User: The target is the HTH-type transcriptional regulator PuuR from Planctomycetaceae.

Target sequence: MTTIEEKFGKIVRQLREQQGHSQEGFASLAGVHRTYMSSIERGKVQVSIHVAQKLADALGMPLSKVFAQLEKLP

Starting nanobody, numbered sequentially along the chain: QVQLQESGGGLVQAGGSLRLSCAASGSTSGIRYMGWYRQAPGKQRELVAVILDSGTEYADSVKGRFTISRDNAKNTVYLQMDSLRPEDTAVYYCNAKKFTPEGLEYWGQGTQVTVSS

Structure prediction before any mutation:
Amino acid sequence: MTTIEEKFGKIVRQLREQQGHSQEGFASLAGVHRTYMSSIERGKVQVSIHVAQKLADALGMPLSKVFAQLEKLP
Amino acid sequence: QVQLQESGGGLVQAGGSLRLSCAASGSTSGIRYMGWYRQAPGKQRELVAVILDSGTEYADSVKGRFTISRDNAKNTVYLQMDSLRPEDTAVYYCNAKKFTPEGLEYWGQGTQVTVSS
């Protein structure tokens, strides 16, 4: 049973990697700590709307498109 | 429509410096993501530096040598490149993303940076 946190973390990681960001560099861009970024991508934390927006900003994407991609996961 | 114009490229000796500029013009409202990518012959385009209000990102290969900055009033992003090395030789492209439902992305035509030994 895949949690919403796991799906969100997975899609953020996939989009980050597709855009050529390292995890550490992406965390710096988004203004979050690198260990928190690791926990987010692994689905180990509940992410606030505020943090989700910061991550979408760092991807250069509307948050709605990030969730649309998430909803395509199996 | 957004146009991105790079300037400041050229030929420089190893250890030298260059400052790249990229001016955005046209319908620039909603541009918050700006950055620099580079592509050497026969290689994939790679991220060099990106700037947002929340922070900056640098490729590991340029950390400590390159500095990205932005003048929001001029819709211009800069890349200060110090301690240049021959492996920094590439075409440098300005990139901007517009935060709209369409998610529009813009690229400049590129500026050549050549670092000789």

Model: All structures and outcomes here come from a prediction model, so real binding may differ.

User: The first step changes the binder's arginine 32 to glycine, threonine 56 to lysine and glutamate 57 to leucine. What happens?

Model: The variant scores far below the starting design. Originally, Arg32 in CDR1 forms a salt bridge with target Asp57. In CDR2, Thr56 makes backbone hydrogen bonds to target Ser28 and Leu29, while Glu57 hydrogen-bonds to target His21. Glycine and leucine cannot supply those side-chain bonds, but with no reliable pose the cause is uncertain.

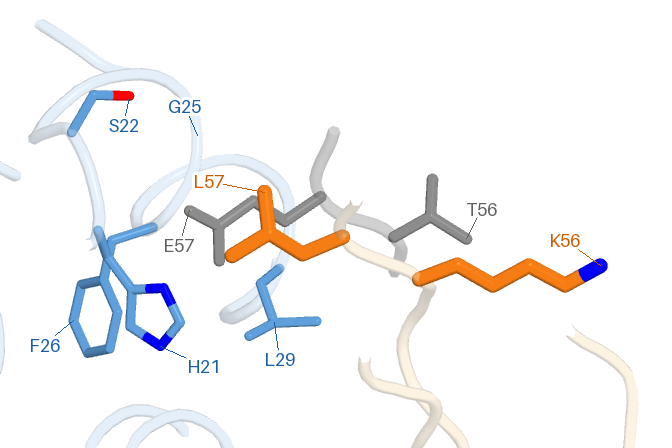
Glutamate 57 to leucine and threonine 56 to lysine near target His21 and Leu29, with old side chains gray, new ones orange and target residues blue. These views use one predicted model apiece and draw its polar contacts as dashes; only those that persist from model to model count as bonds in the text.

User: What about tyrosine 33 to asparagine with threonine 56 to tyrosine?

Model: This pair is predicted to be very damaging, and the model cannot place the binder confidently. Tyr33 in CDR1 rests against target Ala58, Leu59 and Gly60. Asparagine may cover too little of that patch, or a ring at 56 may disturb CDR2.

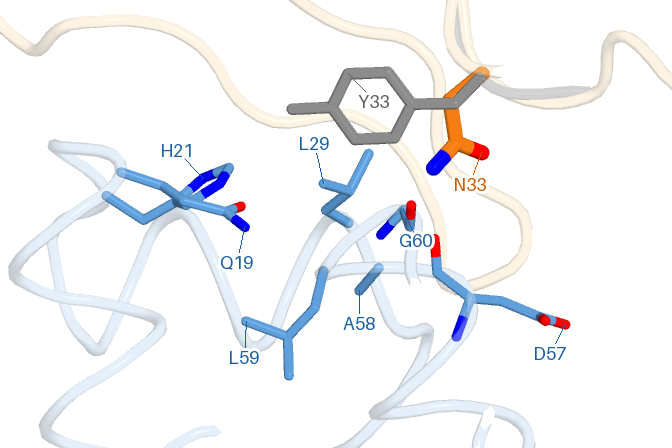
Tyrosine 33 to asparagine, overlaid on the earlier pose near target Ala58, Leu59 and Gly60.

User: And threonine 28 to valine with tyrosine 33 to histidine?

Model: Both are predicted to be tolerated, without a gain, so the starting design remains the current lead. Neither residue at binder position 28 holds a steady contact. His33 gives up packing on target Leu59, keeps Ala58 and Gly60, and adds a hydrogen bond to the Ala58 backbone.

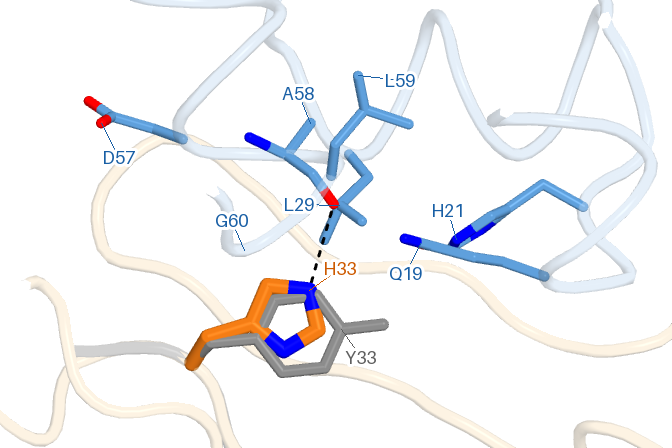
Tyrosine 33 to histidine near target Ala58, Leu59 and Gly60.

User: Next come valine 50 to methionine, glutamate 57 to leucine and lysine 97 to serine.

Model: The modelled interface deteriorates sharply, leaving no dependable pose. Val50 in CDR2 normally touches target Leu29, while Lys97 in CDR3 hydrogen-bonds to target Gln19 and the Leu59 backbone. Serine is probably too short to reach them, though the other substitutions may contribute.

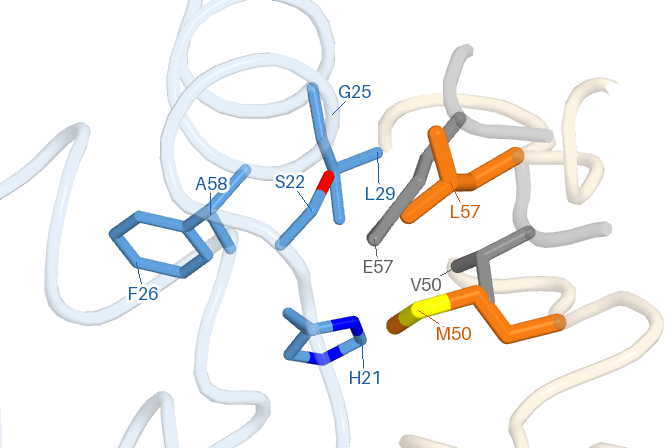
Glutamate 57 to leucine and valine 50 to methionine near target His21 and Leu29.

User: How does tyrosine 33 to histidine do alone?

Model: It scores level with the current lead and is not kept. The smaller, polar ring again bonds to the backbone of target Ala58, which plausibly offsets the lost packing on Leu59.

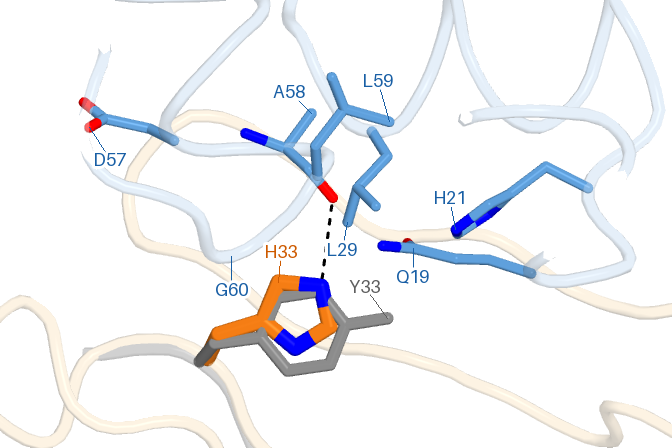
Tyrosine 33 to histidine beside target Asp57 through Gly60.

User: What does serine 54 to threonine do?

Model: The prediction hardly moves, so serine stays. Both side chains offer a hydroxyl from CDR2 to the backbone of target Leu29, and the extra methyl group appears to add nothing.

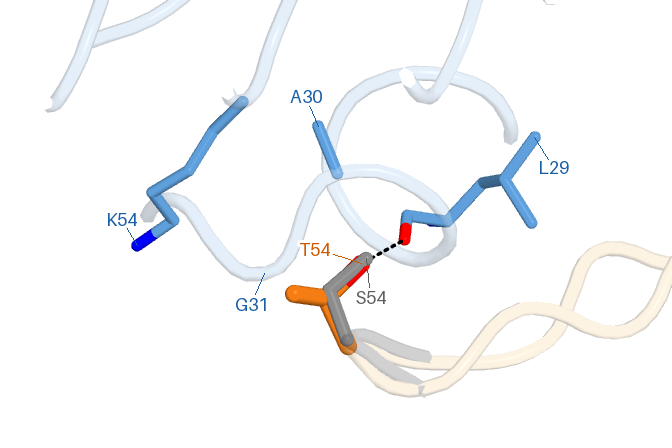
Serine 54 to threonine near target Leu29, Ala30 and Gly31.

User: And threonine 28 to valine by itself?

Model: It is expected neither to help nor to hurt, and is left out. This CDR1 position has no lasting contact with the target either way.

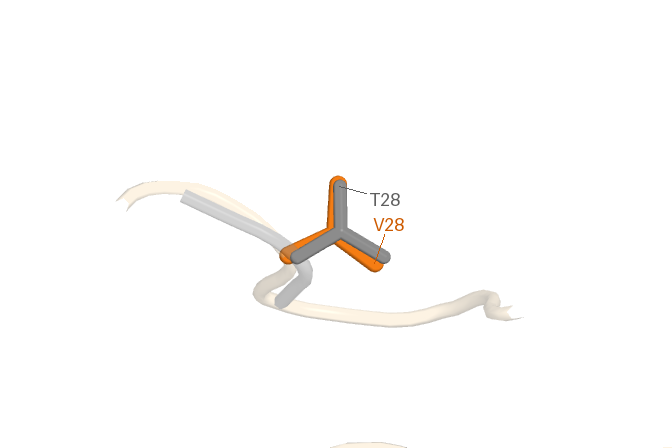
Threonine 28 to valine, with no target residue close enough to draw.

User: What about glutamate 57 to leucine with phenylalanine 99 to leucine?

Model: The pair is predicted to be tolerated, but does not displace the current lead. Binder Leu57 still packs on target His21, Gly25 and Leu29, without glutamate's hydrogen bond. In CDR3, Leu99 keeps phenylalanine's contacts with target Asp57 and Gly60 and adds Met61. Binder Tyr33, Leu47 and Thr56 each lose a contact. Leucine at 57 therefore seems unlikely to explain the earlier collapses alone.

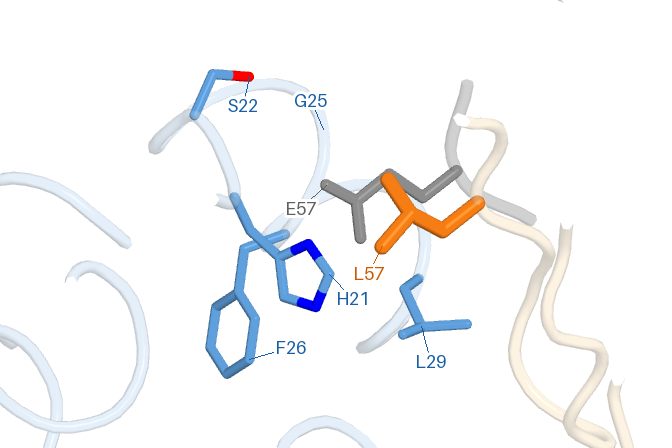
Glutamate 57 to leucine near target His21, Gly25 and Leu29.

User: Now take tyrosine 33 to phenylalanine, valine 50 to lysine and serine 54 to asparagine.

Model: These are expected to hurt badly, and no trustworthy pose emerges. Lysine puts a charge where Val50 meets the hydrophobic target Leu29. That is a plausible cause, but it cannot be separated from the loss of hydroxyls at 33 and 54.

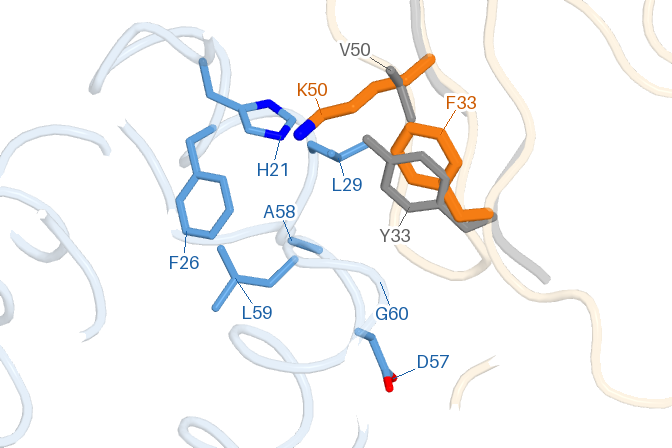
Tyrosine 33 to phenylalanine and valine 50 to lysine, overlaid on the earlier pose near target Leu29 and Leu59.

User: How about arginine 32 to lysine, serine 54 to alanine and glutamate 57 to leucine?

Model: The result falls far below the current lead, with the binder's placement unresolved. Lysine keeps the charge but may pair less well with target Asp57. Alanine and leucine cannot make the side-chain hydrogen bonds to target Leu29 and His21, so several small losses may add up.

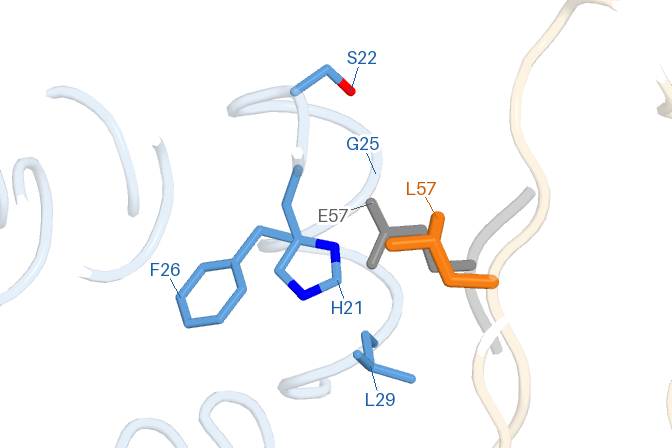
Glutamate 57 to leucine beside target His21, Phe26 and Leu29.

User: What follows from leucine 52 to phenylalanine, phenylalanine 99 to valine and glycine 103 to leucine?

Model: Heavy damage is predicted, with no settled pose. Leu52 in CDR2 fits against target Leu29, Asp57 and Ala58, where a ring may be too bulky. Valine also shrinks the side chain facing target Gly60, and leucine enlarges a CDR3 position that only grazes target Pro62 and Lys65.

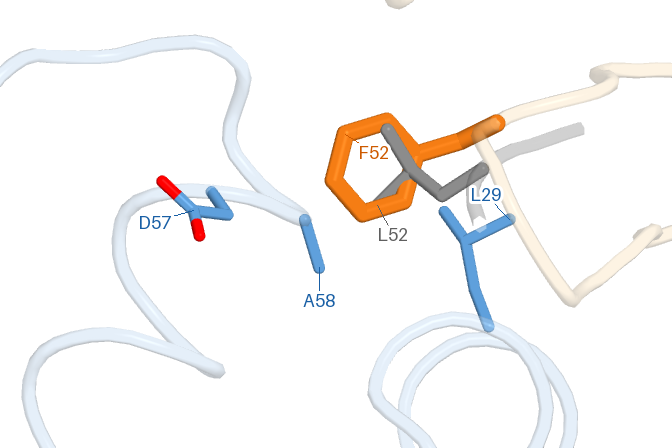
Leucine 52 to phenylalanine near target Leu29, Asp57 and Ala58.

User: And leucine 52 to serine with glycine 55 to valine?

Model: The modelled interface deteriorates severely, and its geometry becomes uncertain. Serine removes most of Leu52's hydrophobic surface. Branched valine might also strain CDR2 where Gly55 makes a backbone hydrogen bond with target Leu29.

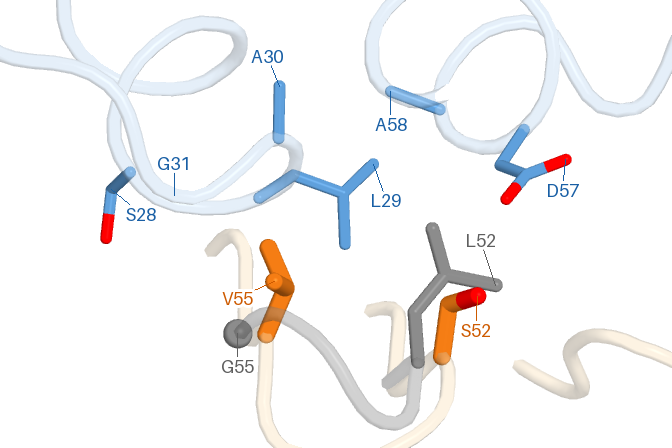
Leucine 52 to serine and glycine 55 to valine, overlaid on the earlier pose near target Leu29 and Ala58.

User: What does phenylalanine 99 to proline do?

Model: It is predicted to be advantageous and becomes the current lead. Packing at this position shifts from target Asp57 and Gly60 to Met61 and Pro62. Binder Arg32 loses its salt bridge, and binder Glu102 its backbone bond to target Lys65, so the contacts do not readily explain the gain. Proline may steady CDR3.

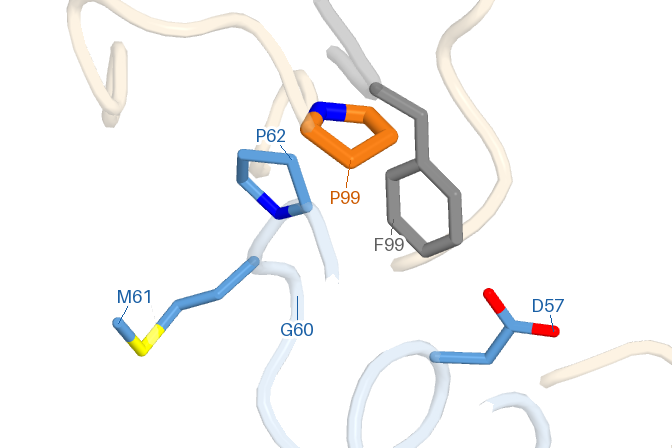
Phenylalanine 99 to proline near target Asp57, Gly60, Met61 and Pro62.

User: The next step is serine 54 to threonine with glycine 55 to arginine.

Model: The modelled interface improves greatly, and both join Pro99 in the current lead. Position 54 loses its contacts with target Leu29 and Ala30. Arg55 trades glycine's backbone hydrogen bond for packing on target Leu29 and Gly31. Binder Arg32 regains its salt bridge, and framework Leu47 reaches target Gly20. Threonine alone was neutral earlier, which suggests that arginine's long side chain matters more.

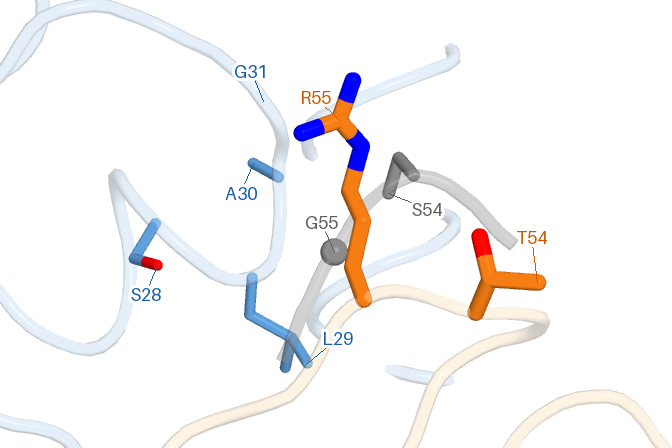
Glycine 55 to arginine and serine 54 to threonine beside target Ser28 through Gly31.

User: What about proline 101 to tyrosine?

Model: It scores about the same, so proline stays. Pro101 in CDR3 only brushes target Pro62 and Lys65, and tyrosine adds just a glancing contact with Ser64.

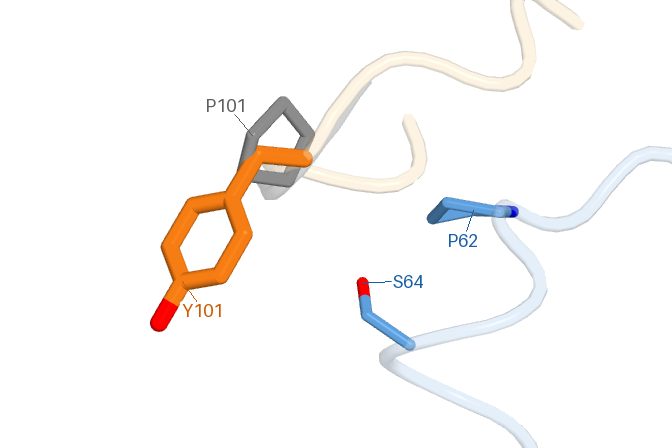
Proline 101 to tyrosine near target Pro62 and Ser64.

User: And glutamate 57 to aspartate with proline 101 to leucine?

Model: This is expected to hurt, and both are dropped. The shorter aspartate still hydrogen-bonds to target His21 but no longer packs on it. Binder Val50 picks up that contact, while framework Tyr37 loses its bond to the target Gln19 backbone. Leu101 stays peripheral, so the shortening at 57 is the likelier cause.

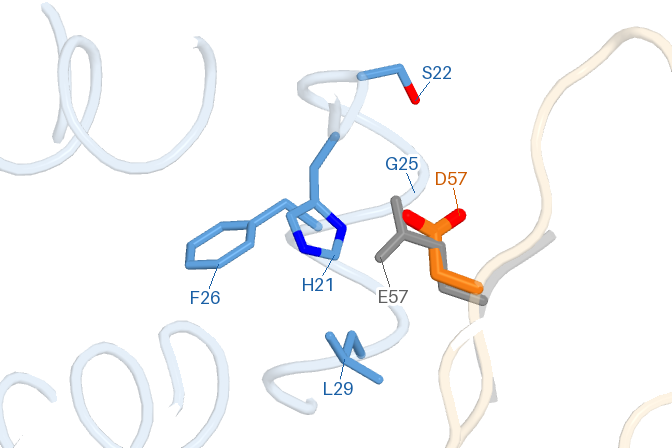
Glutamate 57 to aspartate near target His21, Gly25 and Leu29.

User: How do tyrosine 33 to arginine, lysine 97 to arginine and glycine 103 to proline fare?

Model: Together they score above the current lead, and all are carried forward. Tyr33 had been packing on target Ala58 through Gly60 and hydrogen-bonding to His21. Arg33 instead bonds to target Gln19, His21 and the backbones of Ala58 and Leu59, a network suited to its several donors. Arg97 keeps lysine's contacts with target Leu59 and Gly60 but loses Gln19. Pro103 has no steady contact, although binder Glu102 gains a salt bridge with target Lys65 and binder Leu104 meets target Pro62. No single substitution can be credited.

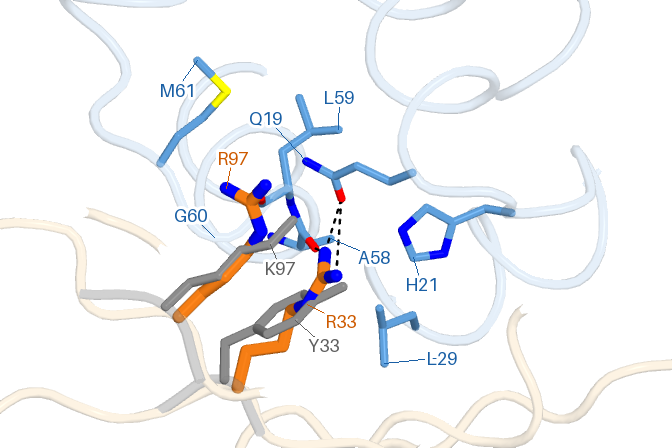
Tyrosine 33 to arginine and lysine 97 to arginine near target Gln19, His21, Ala58 and Leu59.

User: What happens with arginine 55 to glycine?

Model: The reversal is predicted to be damaging, so arginine stays. Gly55 and Thr54 recover hydrogen bonds to the target Leu29 backbone, but arginine's packing on Leu29 and Gly31 disappears, and binder Arg33 loses its bond to target Leu59. Arg55 itself thus appears to contribute, with its packing worth more than the recovered bonds.

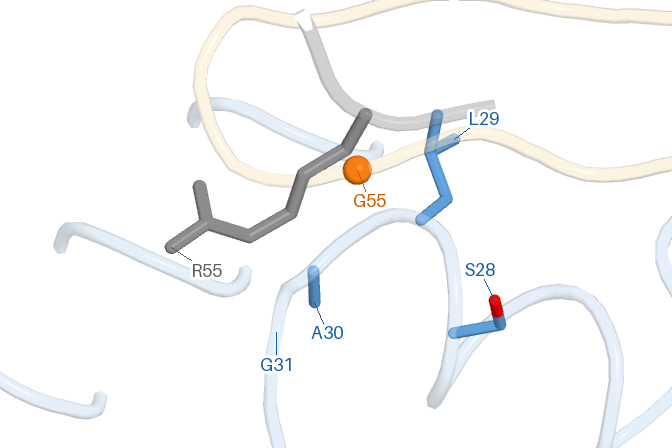
Arginine 55 to glycine beside target Ser28 through Gly31.

User: And glutamate 102 to aspartate?

Model: It is predicted to be tolerated, with no benefit, and is not adopted. Aspartate keeps the salt bridge with target Lys65 while losing the packing, suggesting that charge matters more than length here.

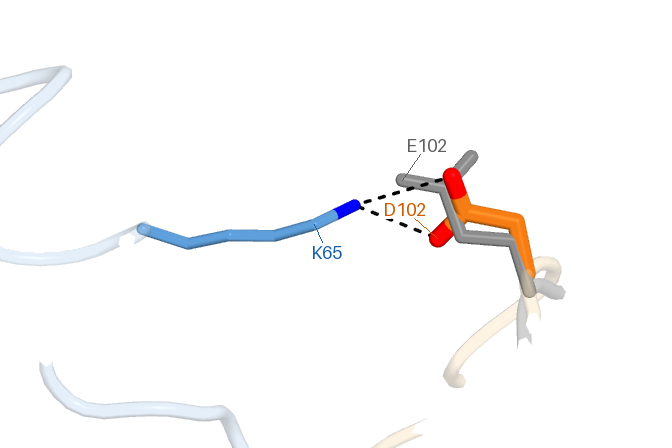
Glutamate 102 to aspartate beside target Lys65.

User: Which design is best overall, and what does this target want?

Model: The best carries Arg33, Thr54, Arg55, Arg97, Pro99 and Pro103. It scores far above the start, with a confidently modelled interface.

Its sequence: QVQLQESGGGLVQAGGSLRLSCAASGSTSGIRRMGWYRQAPGKQRELVAVILDTRTEYADSVKGRFTISRDNAKNTVYLQMDSLRPEDTAVYYCNARKPTPEPLEYWGQGTQVTVSS

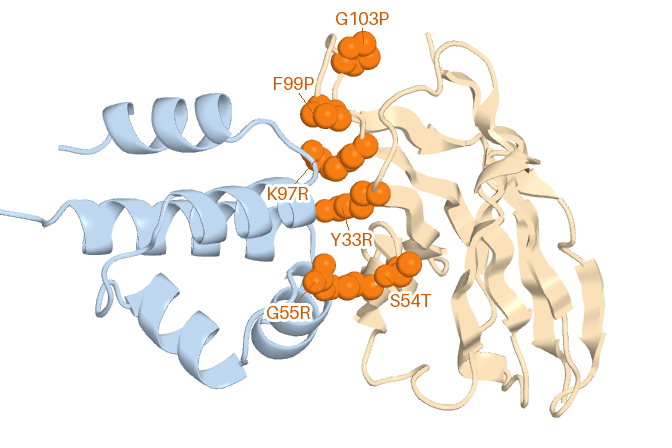
The final complex, with the target pale blue, the binder pale orange and side chains that differ from the start as orange spheres.

The predictions favor covering target Leu29 with the binder's hydrophobic Val50 and Leu52 and the long side chain of Arg55. They favor hydrogen-bond donors at binder positions 33 and 97, facing target Gln19, His21 and the Ala58 and Leu59 backbone. Binder position 57 suits a side chain long enough to pack on target His21, as glutamate and leucine do. Binder Arg32 and an acidic residue at 102 complement target Asp57 and Lys65, while binder Pro99 and Leu104 cover target Pro62. Binder positions 28 and 101 appear to offer little.

The predictions argue against glycine at 55 when arginine is available. They also disfavor shortening 57 or 97, replacing Arg32, putting bulk or charge at 50 or 56, and resizing Leu52, although those warnings rest on combined substitutions.